# Sequence edits to a minibinder against a DUF6876 protein

The target was a DUF6876 domain-containing protein from Rhodospirillales.

Target sequence: MPDTQRASADELRATIEQALAQHSGSLERFRHWAKRIIYTPGVADMAEICCAYWLIDLVASHQVNPSVRAEEFQVWTLTVAADRTALAVGDDGNGHGVARQVIEFTDFPLNEIKLYLDQGTLMLPGEY

Starting binder, the first template: KKYEIYDFYFNEPKNLSYETIKNLFLLMIEELGEDLAKKVIKELMKAKKKGKPLKIRVYKEIKN

All structures and binding effects were predicted computationally, not measured.

## L27M and E31Q

In the binder's first helix, L27 packed against target W33, A34, R36 and V64, and E31 formed a salt bridge with target K35. Together, L27M and E31Q were expected to reduce affinity, and the template was kept. Methionine traded R36 for A60 and S61, while glutamine bonded to the W33 backbone instead of pairing with K35. Either shift could have been responsible.

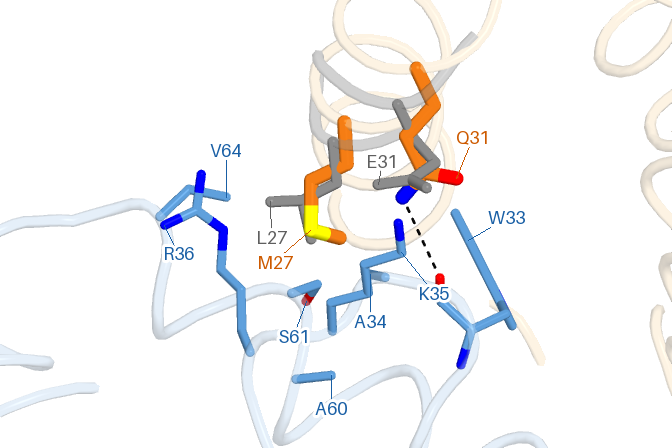
L27M and E31Q with target W33, K35, R36 and V64, showing old side chains in gray, new ones in orange and target residues in blue. Only one of the repeated predictions is pictured each time, with dashes for its possible hydrogen bonds; the description keeps to bonds found in a majority of the models.

## N11V and L24I

Binder loop residue N11 grazed target C51, and helical L24 lay against target W33, D57 and S61. The design with N11V and L24I scored far below the template. Valine reached Y53, but isoleucine retained only W33, perhaps because branching near the backbone suited this site poorly.

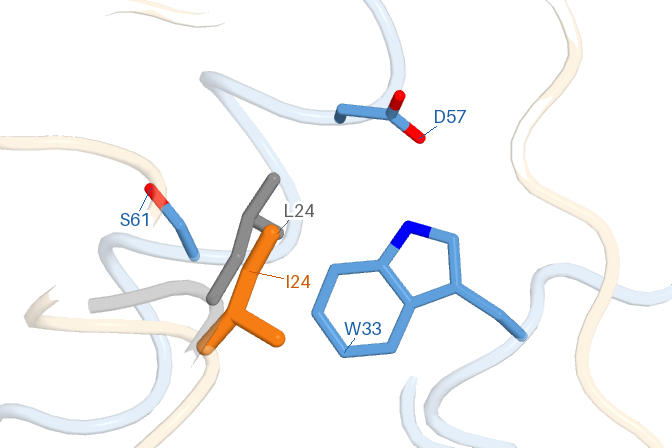
L24I with target W33, D57 and S61.

## F10M and M28I

F10, in the binder's first strand, brushed target D57, while helical M28 rested on target W33. F10M with M28I was expected to hurt badly. The complex could not be modelled reliably, leaving the cause unresolved.

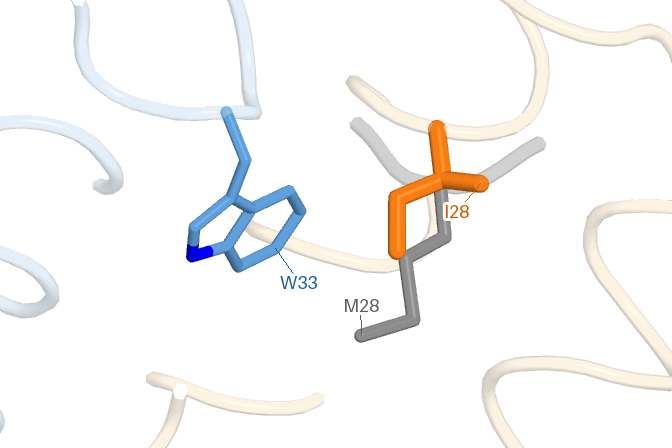
M28I with target W33.

## K14R

Binder loop residue K14 packed against target F105. K14R was expected to enhance affinity and became the template. Arginine kept that contact and added a salt bridge to target D107, suggesting that its longer, positively charged side chain reached the carboxylate more readily.

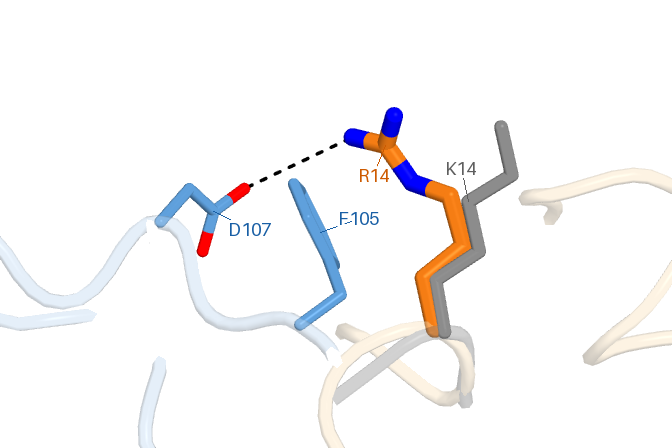
K14R with target F105 and D107.

## P13A and N15L

In the same loop, P13 had no stable target contact, whereas N15 packed against target W54 and T106 and hydrogen-bonded to T106 and to D107, including its backbone. Combining P13A and N15L was expected to reduce affinity sharply. Alanine made no lasting contact and leucine touched only F105, making the lost hydrogen bonds a likely cause.

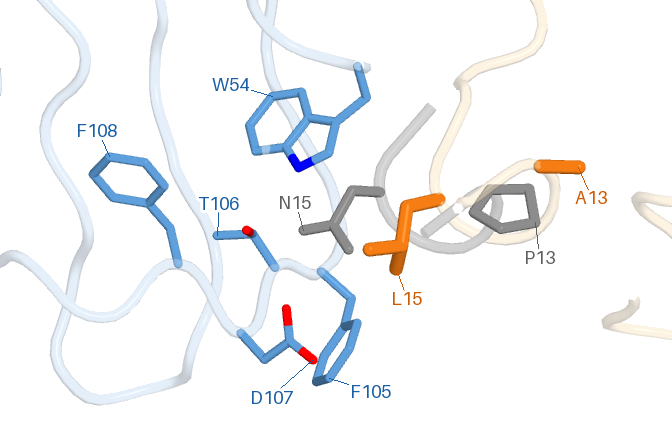
P13A and N15L with target W54, F105, T106 and D107.

## N15L

N15L was next made alone, replacing the binder amide that bonded to target T106 and D107. It scored far below the template. Leucine packed against W54 and F105, but its side chain could not form hydrogen bonds. Binder R14 also left F105, and binder Y18 lost its backbone bond to target E104, suggesting that asparagine helped position the surrounding segment.

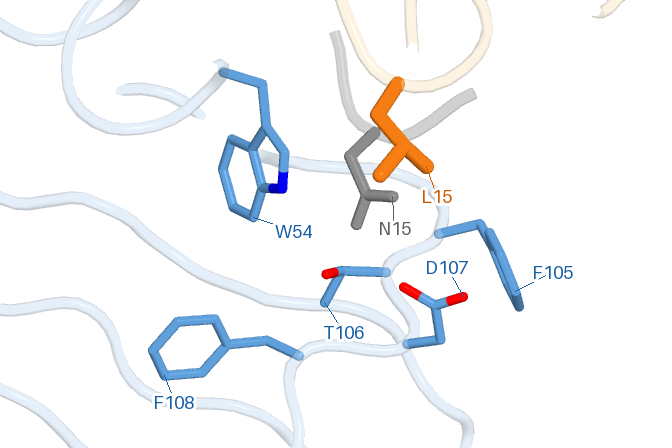
N15L with target W54, F105, T106 and D107.

## L16A and S17Q

Further along the binder loop, L16 lay against target W54, and S17 hydrogen-bonded to target Q101. L16A with S17Q was expected to hurt substantially. Alanine lost W54, glutamine settled against I103 instead of bonding to Q101, and binder N15 lost T106. Shortening one side chain and lengthening the next probably unseated the loop.

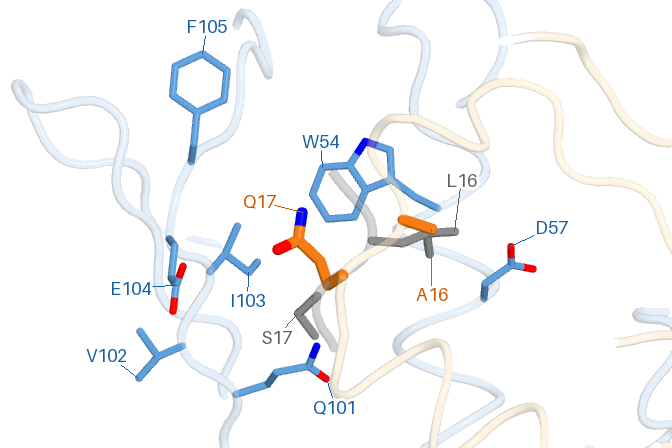
L16A and S17Q with target W54, Q101 and I103.

## I56V

I56, in the binder's second strand, had no persistent target contact. I56V scored about level with the template and was not carried forward. Valine also stayed clear of the target, consistent with a conservative edit outside the interface.

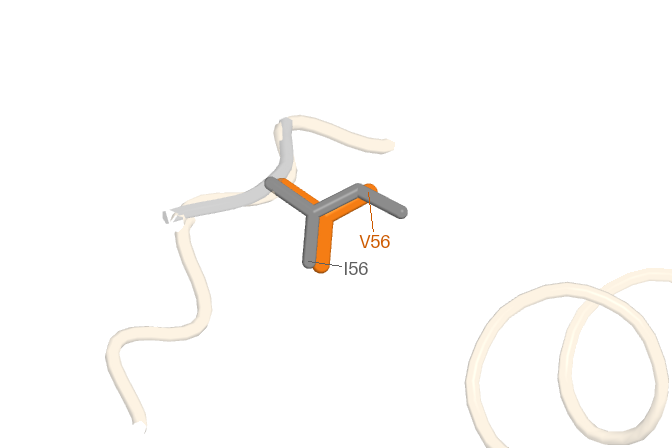
I56V, with no target residue close enough to draw.

## F8M and K50S

Binder strand residue F8 packed against target W33, while K50, in the second helix, made no stable contact. F8M and K50S together were expected to help, and both entered the template. Methionine retained W33, and serine stayed off the interface. Target K35 gained a salt bridge with binder E4, plus packing and a hydrogen bond with binder Y6. Flexible methionine may have let the strand settle closer, although neither edit was tested alone.

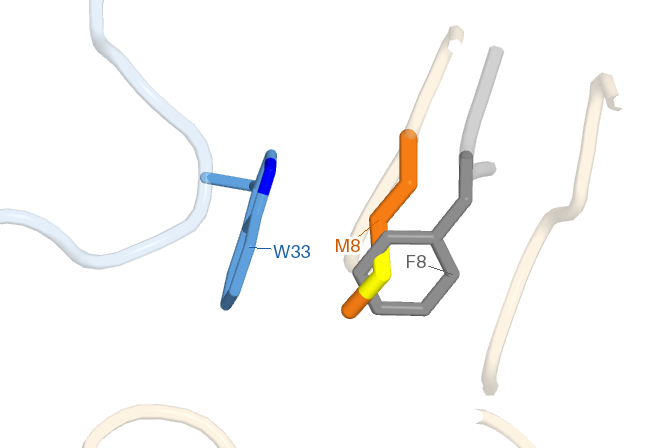
F8M with target W33.

## N15L and I56V

This design paired N15L, at the binder's link to target T106 and D107, with I56V, away from the interface. It was expected to reduce affinity greatly. Leucine again met W54 and F105 without hydrogen bonding, and valine made no stable contact. The earlier single edits pointed to N15L as the cause.

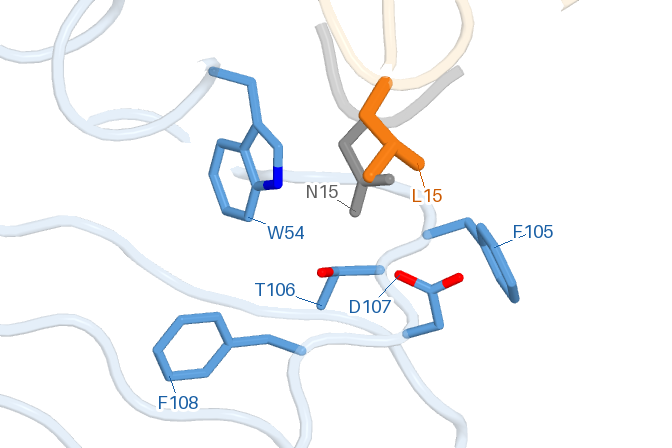
N15L with target W54, F105, T106 and D107.

## I5V and N15L

I5, in the binder's first strand, lacked a steady target contact, unlike N15 with its bonds to target T106 and D107. With I5V and N15L, the design fell far below the template in score. Valine remained uninvolved, and a new bond from binder N11 to the target C51 backbone evidently could not replace those of N15.

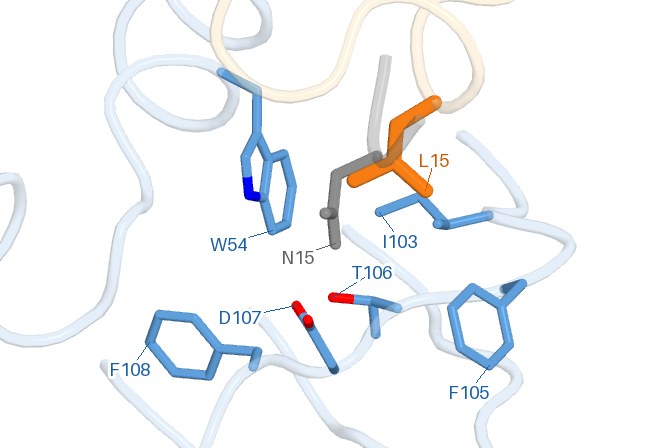
N15L with target W54, F105, T106 and D107.

## N11Y and E31L

Binder N11 now packed against target Y53, while E31 touched target A34 and paired with K35. N11Y with E31L was expected to leave affinity essentially unchanged, so the template stood. Tyrosine kept Y53, and leucine kept only A34. Either the salt bridge mattered little, or new contacts, including binder F10 with target W33, offset its loss.

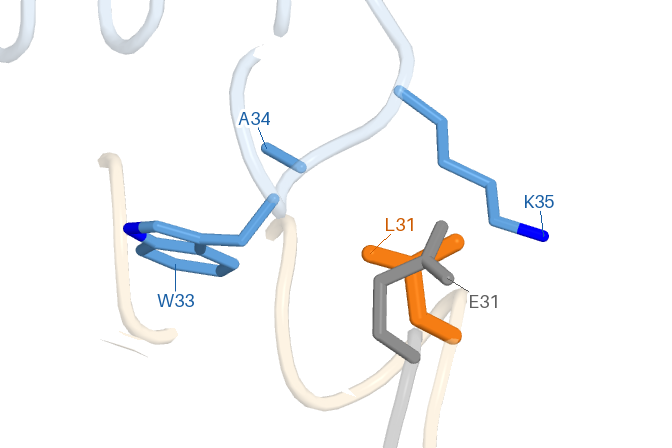
E31L with target W33, A34 and K35.

## R14F and L27T

Binder R14 rested on target F105, and L27 spanned target W33, A34, R36 and V64. A large drop in affinity was expected from R14F with L27T. Phenylalanine found no stable partner, the smaller threonine lost W33 and V64, and binder N15 lost T106. Weakened packing in both loop and helix may have contributed.

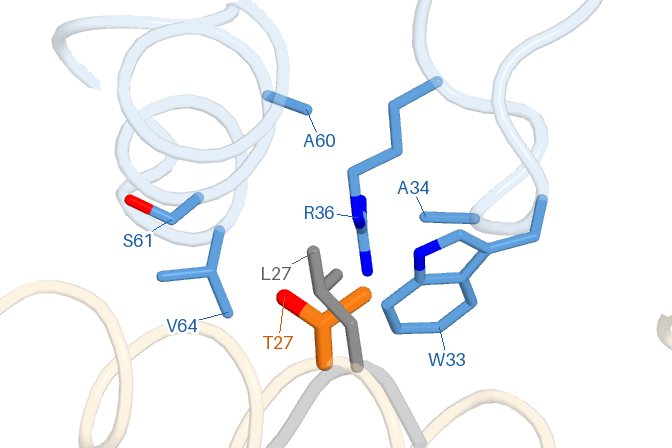
L27T with target W33, A34, R36 and V64.

## R14K and Y18D

R14K restored the original lysine where binder R14 touched target F105, and Y18D replaced a first-helix residue whose backbone bonded to target E104. The pair scored far below the template. Neither new residue held a target contact. Besides losing arginine's earlier advantage, the design may have suffered from introducing a negative charge near E104.

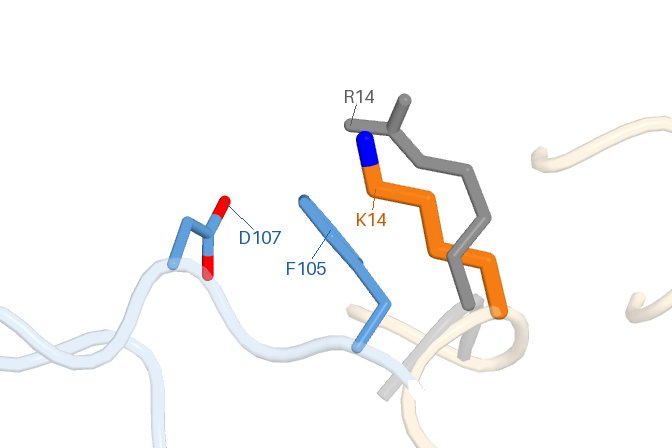
R14K with target F105 and D107.

## L24Y

Binder L24 sat against target W33, D57 and S61. On its own, L24Y was expected to hurt severely. No dependable binding arrangement emerged, possibly because the bulky, rigid ring could not fit the space leucine had filled.

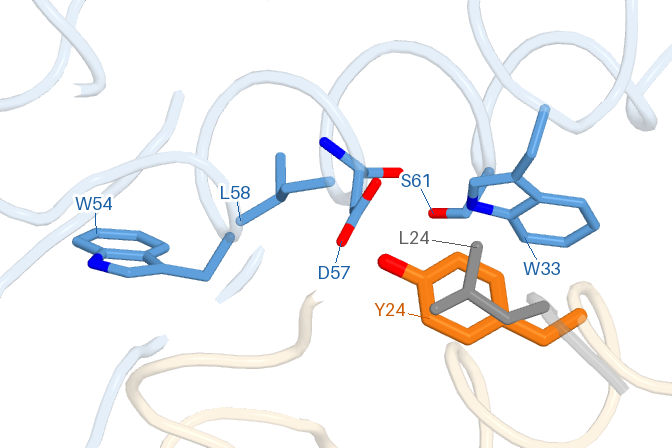
L24Y with target W33, W54, D57, L58 and S61.

## N15L

N15L was made alone in the current template, where binder N15 still bonded to target T106 and D107. Much lower affinity was expected. Leucine again packed against W54 and F105, while binder E12, R14 and Y18 lost contacts, supporting an anchoring role for asparagine.

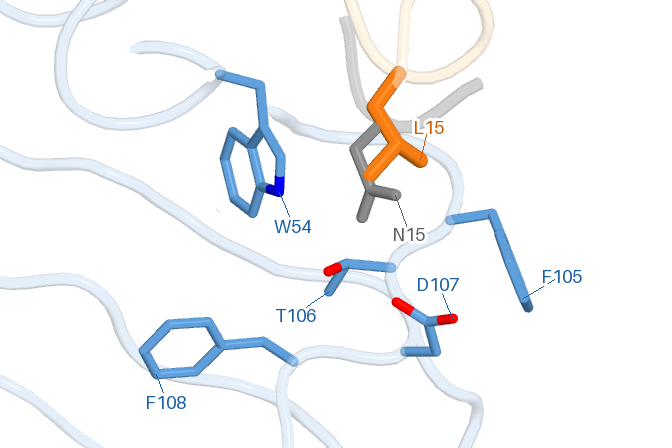
N15L with target W54, F105, T106 and D107.

## E4K and E12A

Binder strand residue E4 paired with target K35, and loop residue E12 touched target C51 while lying near the similarly charged D107. The design with E4K and E12A scored above the template and replaced it. Alanine kept C51, and binder N11 gained a bond to the target A47 backbone. Relief of repulsion near D107 may have outweighed placing lysine beside K35 and losing binder Y6's contacts there, but the edits were not separated.

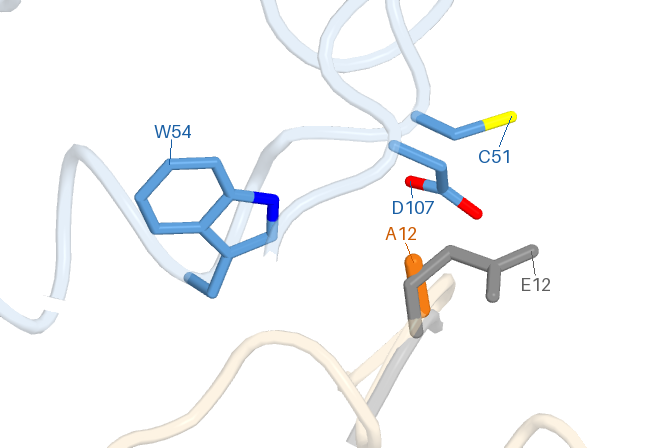
E12A with target C51, W54 and D107.

## M8K and L24M

Binder M8 and L24 both packed against target W33, and L24 also touched D57. M8K with L24M was expected to hurt considerably. Both positions kept their partners, and lysine added a salt bridge to D57, but binder N11 lost its bonds to the target A47 and Y53 backbones. These contacts did not clearly explain so large a decline.

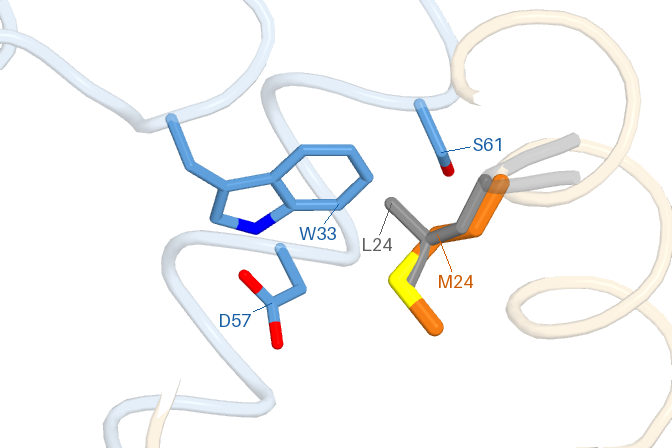
L24M with target W33, D57 and S61.

## What the predictions favored

The best design carried E4K, F8M, E12A, K14R and K50S. It scored far above the starting binder, with a confidently predicted interface.

Final binder: KKYKIYDMYFNAPRNLSYETIKNLFLLMIEELGEDLAKKVIKELMKAKKSGKPLKIRVYKEIKN

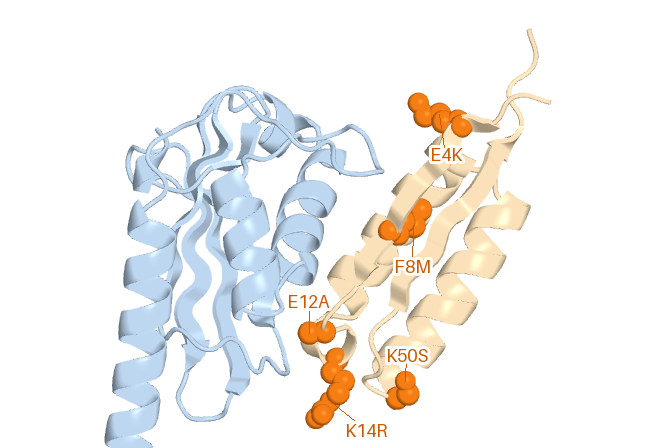
The final complex, with the target in pale blue, the binder in pale orange and side chains differing from the start as orange spheres.

The predictions favored a binder loop fitted closely to target W54 and F105–D107. Asparagine at binder position 15 supplied hydrogen bonds, and every design with leucine there scored far lower. Arginine was preferred to lysine at 14, although its salt bridge was absent from the final model. Paired edits supported a small, uncharged residue at 12, leucine at 16 against W54, and serine at 17, which joined binder T20 in bonding to target Q101.

Around target W33, the predictions favored hydrophobic side chains: methionine at binder positions 8 and 28, and leucine at 24 and 27. Tyrosine at 24 was strongly disfavored, while the other preferences here rested on paired edits. Binder E30 and E31 complemented target R36 and K35, but salt bridges to K35 could be lost without a net penalty. The main things to avoid were losing the hydrogen bonds at 15, crowding position 24 and, more tentatively, placing acidic residues near target E104 and D107.